The target, phosphoribosyl-AMP cyclohydrolase from Gammaproteobacteria: MTNQNAQYPVPTGTHHFTPRELDFDKMGGLAPFVLQHAYTHEVLMVGFLNQQAWEASCKTGILTLYRRTLNRVWVMGEDDGQFVAICRVKVDCDNDTVLFETTADFPICGHGFKSCFYTELPVPVDH

The starting design, a 94-residue minibinder: PSPDEIEAEILTRALQEAEKIFRAQAAELAKDPRYEWLANNFERDANVIKIFLDYIEKKKSEGKMAALQNVERFYNTAVYLLGLGKGDLEAISQ

A model of the two together, with the target as the first chain:
């Protein structure tokens, strides 16, 4: 498929990411990311990148994040081999938030769940 | 060697071939500036596989074996990435 008039590349056929500059200034050197499953579109986790983590993720294709609790860059899976491979990357309209897609089939959350969003709260029913 | 060690070695060799495939495809695509973005994506996929292989080698250097479960996941990831790459190649040929 060709998009002869596109000012923006047609995303069909693009499954991975090209590095681009992110705006880290809004959050003091950090940019949030969302990790989503490529097939189910389930949101698996939310985390943060600093410049170093972003560059490492782009270079290696393995999710590398900034762990605020440890105050350091962290390569997912370096200790236990459960690497999170990045299959696709999207950046929001003002370059300050990243969406990563993965097919990871193991528990990403430290509590043994595939998604960190495993607790559902009721939504009040009215009207 | 155990059955798990034999299977892990088979999958490791498949990962080595997958890395070669991705790097070769990246090199071919890099010849045309229109497809530099896709060449970069294939190169990044090769880097993912290299990280898997480095982990396997690290375990060997420690006198251990990477768990078969992890090697199987590495292989499945590589197969998925190859499928995405084939789809991208098909898309640019149309």
């Amino acid at each position: 498929m060709t998009n002869q008039n596109a000012q923006y590349p047609v995303p069909t056929g693009t499954h991975h990411f090209t590095p681009r500059e992110l705006d880290f200034d809004k959050m003091g050197g950090l940019a949030p990311f969302v990790l989503q499953h490529a097939y189910t579109h389930e949101v698996l986790m939310v985390g943060f990148l600093n410049q170093q983590a972003w560059e490492a993720s782009c270079k290696t294709g393995i999710l590398t994040l900034y762990r605020r609790t440890l105050n350091r860059v962290w390569v997912m899976g370096e200790d236990d081999g459960q690497f999170v491979a990045i299959c696709r990357v999207k950046v929001d309209c003002d370059n300050d938030t990243v969406l990563f897609e993965t097919t990871a089939d193991f528990p990403i959350c430290g509590h043994g769940f595939k998604s960190c969003f495993y607790t559902e709260l009721p939504v009040p029913v009215d009207h | 060697p155990s059955p798990d060690e034999i299977e892990a070695e088979i999958l490791t060799r498949a990962l080595q071939e997958a890395e070669k495939i991705f790097r070769a495809q990246a090199a071919e695509l890099a010849k045309d500036p229109r497809y530099e973005w896709l060449a970069n994506n294939f190169e990044r996929d090769a880097n993912v596989i290299k990280i898997f292989l480095d982990y396997i080698e690290k375990k060997k250097s420690e006198g251990k074996m990477a768990a078969l479960q992890n090697v199987e996941r590495f292989y499945n990831t590589a197969v998925y990435l190859l499928g995405l790459g084939k789809g991208d190649l098909e898309a640019i040929s149309q």

The site consists mostly of loops. The binder's second helix lies along target residues Cys58 to Ile62 and reaches the loop carrying Asp80, Gly81 and Phe83. Its third helix meets that same loop, along with target Cys87, Thr103, Asp105 and Phe106. Every structure and effect described here comes from prediction rather than measurement. Each design makes one or two swaps in the incumbent, the best binder so far.

Phe74→Tyr changes a third-helix ring that rests against target Gly81 and Phe83. The mutant is predicted to bind more avidly than the starting design, and becomes the incumbent. Tyrosine keeps both contacts and adds a hydrogen bond to the Gly81 backbone, so the likely benefit is a polar anchor gained without sacrificing ring packing.

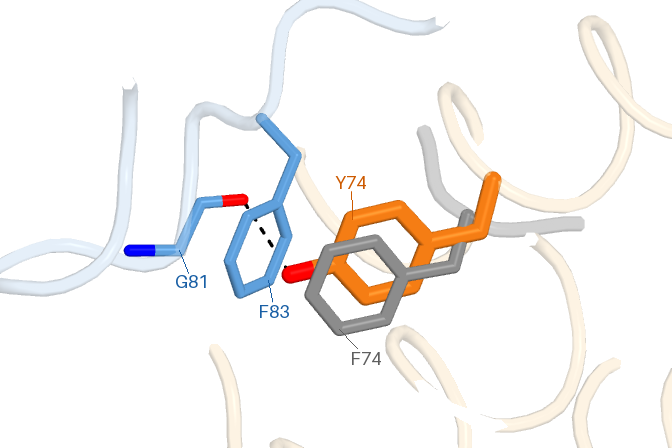
Phe74→Tyr, with the old side chain in gray, the new one in orange, and target Gly81 and Phe83 in blue. Only one of the repeated predictions is pictured each time, with dashes for its possible hydrogen bonds; only those that persist from model to model count as bonds in the text.

Glu36→Lys reverses the charge of a second-helix residue that has no lasting contact with the target. The swap is expected to leave affinity about the same, and the incumbent stays. Lysine finds no steady partner either, which probably explains the indifference.

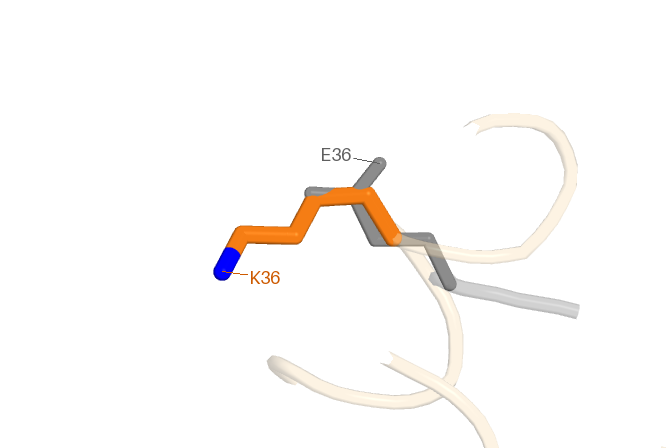
Glu36→Lys, with no target residue near enough to draw.

Thr77→Trp enlarges a third-helix residue that only grazes target Ala85 and Thr103. Predicted binding is impaired, and the swap is dropped. Tryptophan reaches target Ile62, Phe83 and Ala85, but the binder shifts, losing contacts with target Gly61 and Tyr39. The bulky ring seems to gain its own contacts at the expense of the wider fit.

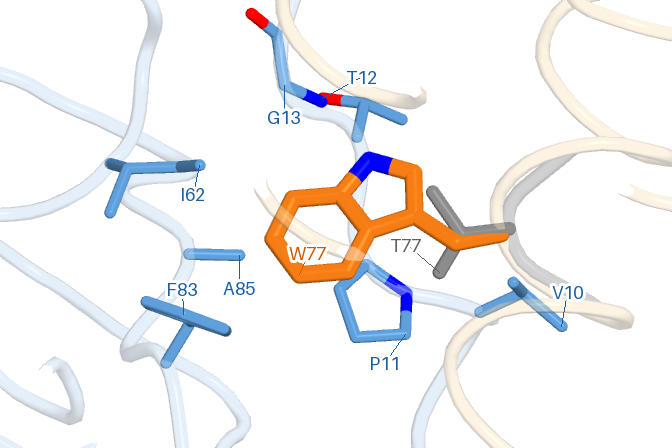
Thr77→Trp near target Ile62, Phe83 and Ala85, with the old binder overlaid on the new pose.

Arg44→Tyr replaces a second-helix arginine that lies against target Phe17 and Gly61 and hydrogen-bonds to the Ile86 backbone. The mutant is predicted to bind less avidly than the incumbent. Tyrosine touches target Phe17, Cys58 and Lys59 and bonds to the Cys58 backbone instead. A rigid ring may be an imperfect substitute for arginine's long, flexible reach.

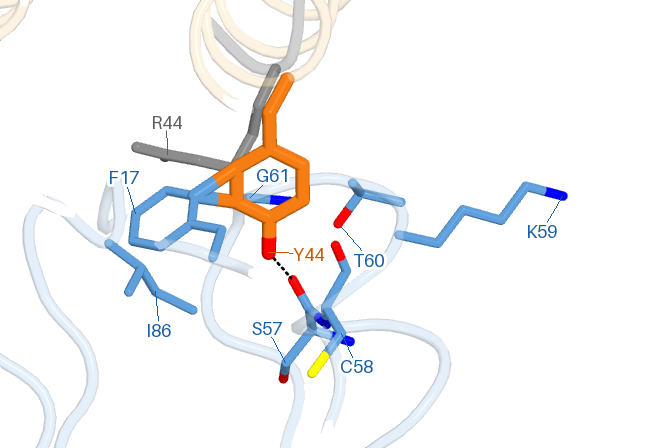
Arg44→Tyr among target Phe17, Cys58, Lys59, Gly61 and Ile86.

Arg44→Thr puts a short polar residue in place of the same arginine, with its contacts to target Phe17, Gly61 and Ile86. This is expected to lower affinity sharply. No reliable bound arrangement emerges, so any explanation is tentative, but threonine is probably too short to span the gap.

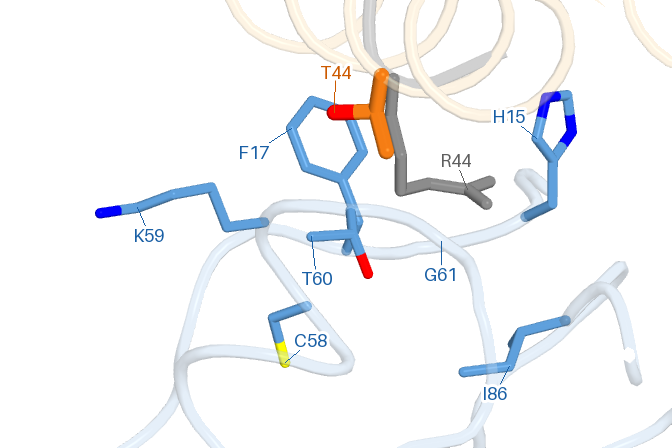
Arg44→Thr overlaid on the earlier pose, near target Phe17, Gly61 and Ile86.

Tyr55→Ile alters a second-helix residue that covers target Asp80, Gly81 and Phe83 and hydrogen-bonds to the Asp80 backbone. Modelled binding is severely impaired, and the binder cannot be placed with confidence. Isoleucine is hydrophobic, but lacks the flat ring and hydroxyl that appear to suit this loop.

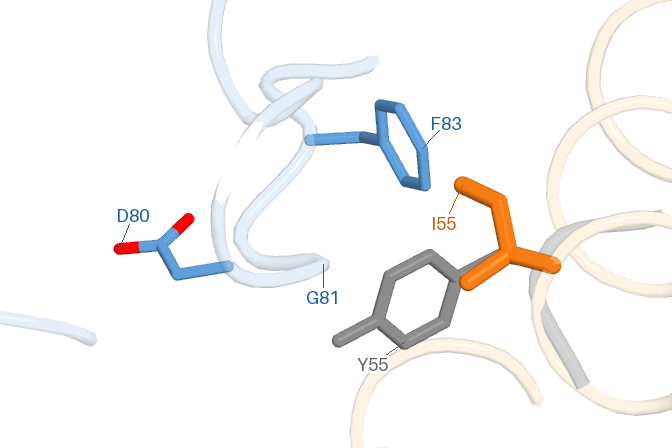
Tyr55→Ile overlaid on the earlier pose, beside target Asp80, Gly81 and Phe83.

Arg44→Leu + Leu84→Phe changes both contacting helices. The arginine meets target Phe17, Gly61 and Ile86, while binder Leu84 touches target Pro11, His15 and Cys87. The double mutant is predicted to bind far less avidly than the incumbent, and its placement is uncertain. Losing arginine could be enough, given the earlier swaps there, but the two effects cannot be separated.

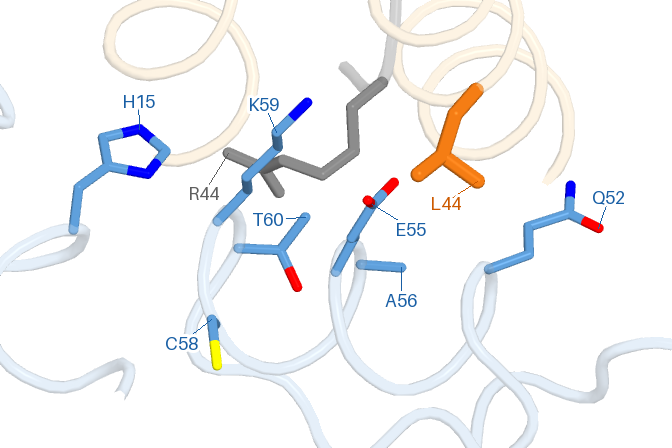
Arg44→Leu near target His15, Ala56, Cys58 and Lys59.

Phe52→His changes a second-helix ring that leans on target Phe83. The swap is expected to lower affinity greatly. Histidine still touches Phe83, but elsewhere the salt bridge from binder Arg73 to target Asp105 disappears. A smaller, more polar ring is plausibly a poor partner for phenylalanine, even when the contact survives.

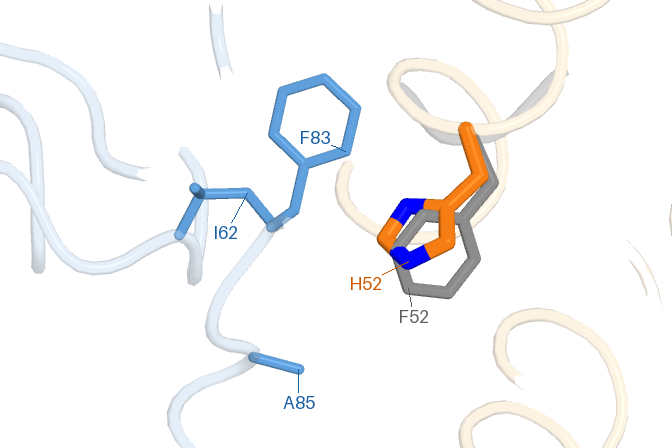
Phe52→His beside target Ile62, Phe83 and Ala85.

Arg44→Ile sets a branched hydrocarbon where arginine reaches target Phe17, Gly61 and Ile86. Computed binding is severely impaired. Isoleucine touches target Ala56 instead, and the binder shifts, breaking its Arg73 salt bridge and the contact between its Ile51 and target Thr60. Together, the swaps at position 44 suggest a need for length and a hydrogen-bonding tip, which tyrosine, the least damaging replacement, partly supplies.

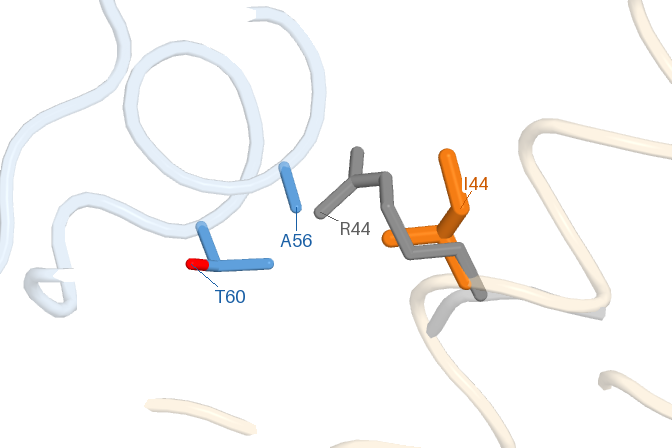
Arg44→Ile near target Ala56 and Thr60, with the old binder overlaid on the new pose.

Ile51→Thr trims a second-helix residue that touches target Thr60, Ile62 and Phe83. The mutant is predicted to bind more avidly, so Thr51 joins Tyr74 in the incumbent. Threonine keeps the contacts with Ile62 and Phe83 but leaves Thr60, and binder Arg44 loses its hydrogen bond to target Ile86. These contacts do not explain the gain.

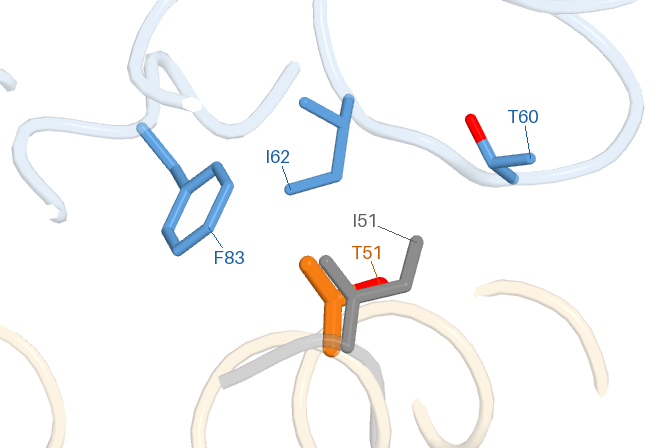
Ile51→Thr beside target Thr60, Ile62 and Phe83.

Ala14→Val + Tyr55→Arg pairs a first-helix position lacking steady target contact with the tyrosine that holds target Asp80, Gly81 and Phe83. The pair is expected to lower affinity steeply, and yields no dependable pose. Neither swap is tested alone, but suspicion falls on position 55, since both designs that remove its ring fare badly.

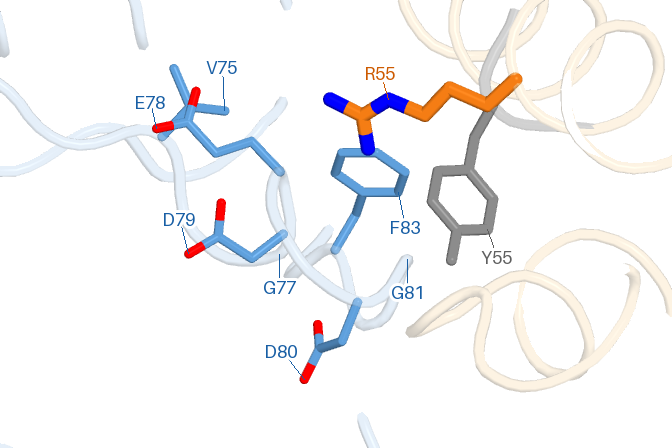
Tyr55→Arg overlaid on the earlier pose, near target Asp80, Gly81 and Phe83.

Ile49→Val + Leu84→Arg changes a second-helix residue with no regular target partner and a leucine that now only brushes target Cys87 and Arg88. Predicted binding is improved, and both swaps enter the incumbent. Val49 still makes no steady contact, while the new arginine bonds to the Cys87 backbone and lies against Arg88, despite their like charges. The pose shifts, and binder Asn40 gains a hydrogen bond to target Thr18. The new bonds may outweigh the repulsion, though neither swap can be credited alone.

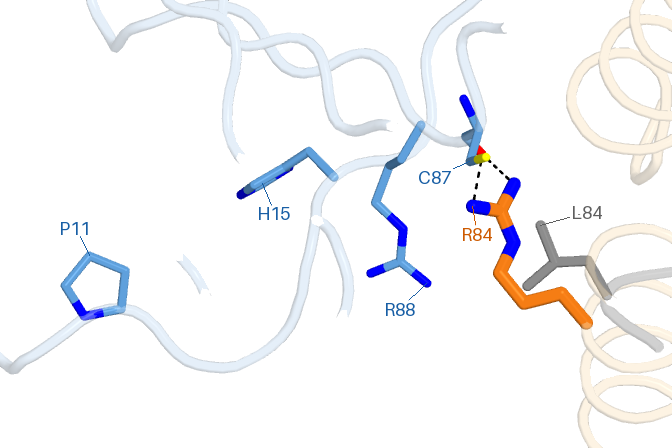
Leu84→Arg among target Pro11, His15, Cys87 and Arg88.

Arg73→Tyr replaces a third-helix residue that forms a salt bridge with target Asp105 and touches Phe106. The mutant is predicted to bind more avidly than the incumbent, and takes its place. Tyrosine hydrogen-bonds to the backbone of target Phe83 and Ala85 and nestles against Phe83 and the stretch from Thr103 to Phe106. Binder Thr77 gains a hydrogen bond to target Thr103, while binder Asn40 and Asn70 lose theirs. A snug ring with an anchored hydroxyl is probably worth more here than a charge pair competing with water.

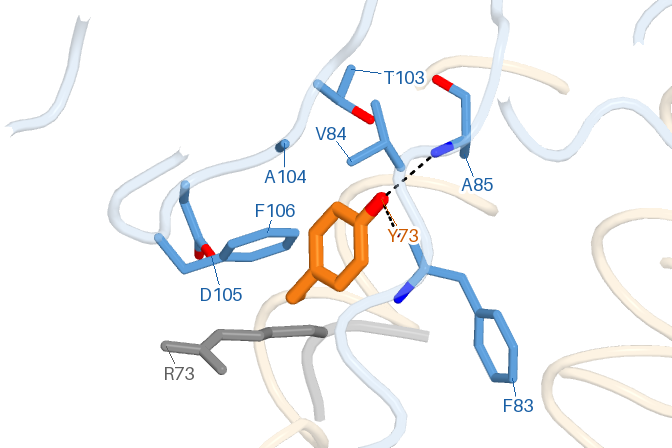
Arg73→Tyr among target Phe83, Ala85, Thr103, Asp105 and Phe106.

Ala8→Ser adds a hydroxyl to a first-helix residue with no persistent target contact. The swap is expected to leave affinity essentially intact, and is not kept. Serine also stays out of the interface, the likely reason it matters so little.

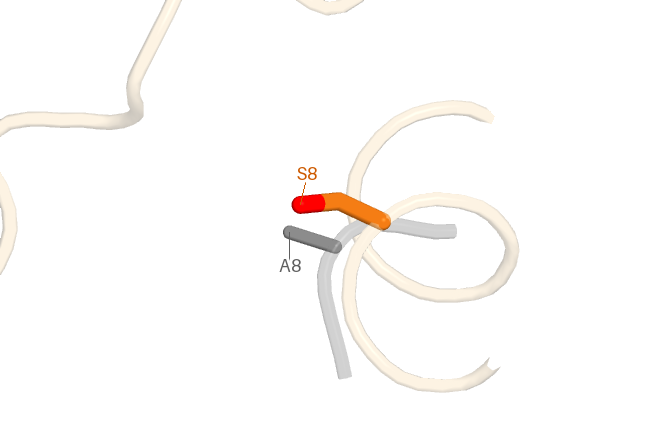
Ala8→Ser, with no target residue close enough to show.

Val48→Asn changes a second-helix residue seated against target Gly61 and Ile62. Modelled binding is severely impaired, with no trustworthy pose to inspect. A likely cause is that burying an amide on this nonpolar patch strips away its water without supplying replacement hydrogen bonds.

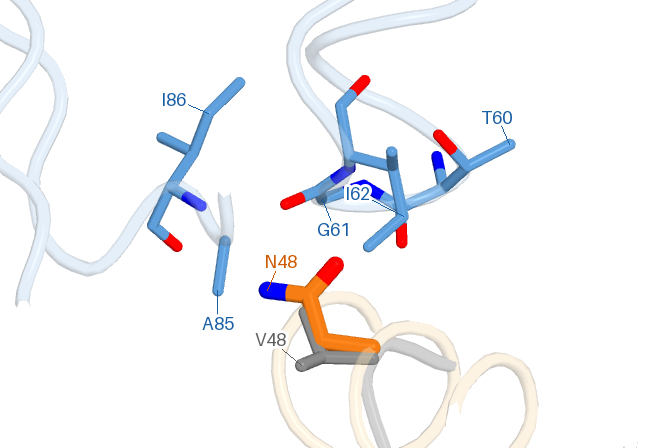
Val48→Asn overlaid on the earlier pose, near target Gly61 and Ile62.

Leu81→Ile moves the branch point of a third-helix side chain that touches target Cys87. The mutant is predicted to bind much as the incumbent does, and leucine stays. Isoleucine keeps the Cys87 contact, suggesting that either hydrophobic shape serves.

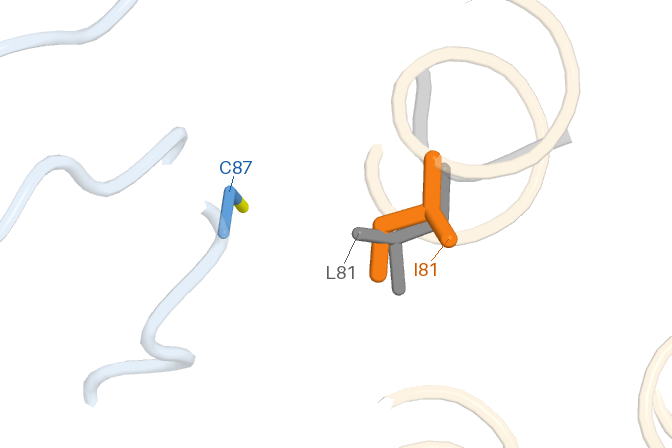
Leu81→Ile beside target Cys87.

Thr51→Phe + Tyr73→Asn enlarges the residue touching target Ile62 and Phe83, and shrinks the one bonded to the backbone of target Phe83 and Ala85. The pair is expected to lower affinity greatly, and is discarded. Binder Phe51 adds a contact with target Thr60, but Asn73 merely skims target Phe106, and the shifted binder loses the contact between its Val48 and target Ile62. Losing the tyrosine's network is a plausible cause, though crowding at position 51 may contribute.

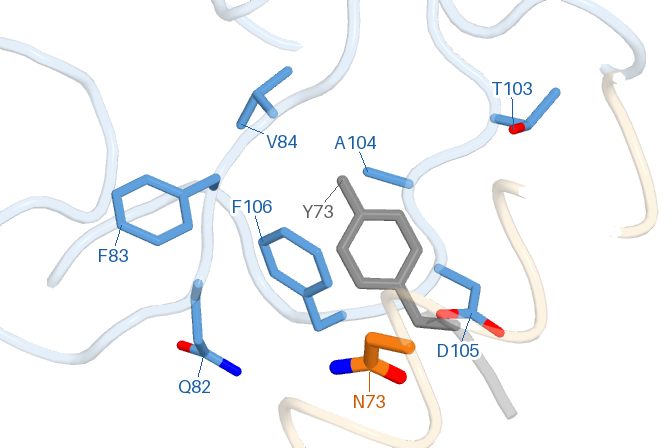
Tyr73→Asn near target Phe83, Thr103, Asp105 and Phe106.

The best design overall carries Ile49→Val + Ile51→Thr + Arg73→Tyr + Phe74→Tyr + Leu84→Arg. Its interface is modelled with confidence, and it is predicted to bind far better than the start.

Its sequence: PSPDEIEAEILTRALQEAEKIFRAQAAELAKDPRYEWLANNFERDANVVKTFLDYIEKKKSEGKMAALQNVEYYYNTAVYLLGRGKGDLEAISQ

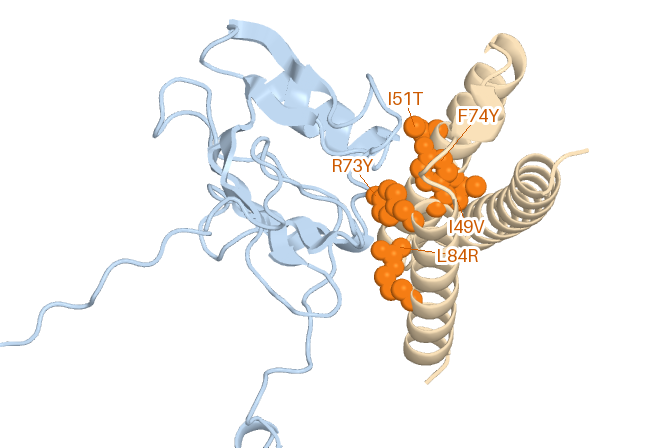
The final complex, with the target in pale blue, the binder in pale orange, and side chains that differ from the start as orange spheres.

The predictions favor a binder that surrounds target Phe83 with aromatic rings and hydrogen-bonds to the nearby backbone. On the binder, that means phenylalanine at 52 and tyrosines at 55, 73 and 74. Facing target Gly61 and Ile62, they favor a long, polar-tipped arginine at binder position 44, a small hydrophobic residue at 48 and a compact threonine at 51. Beside target Cys87, either leucine or isoleucine serves at binder position 81, and arginine appears to suit 84, though it is tested only together with Val49.

The changes to avoid in the binder are shortening Arg44, putting polar residues at 48 or 52, removing the ring at 55 and probably at 73, and forcing tryptophan's bulk into 77. Single swaps away from the interface, as at 8 and 36, make little predicted difference. Above all, the modelled site rewards side chains that fit closely against its loops while offering a hydrogen bond to their backbone.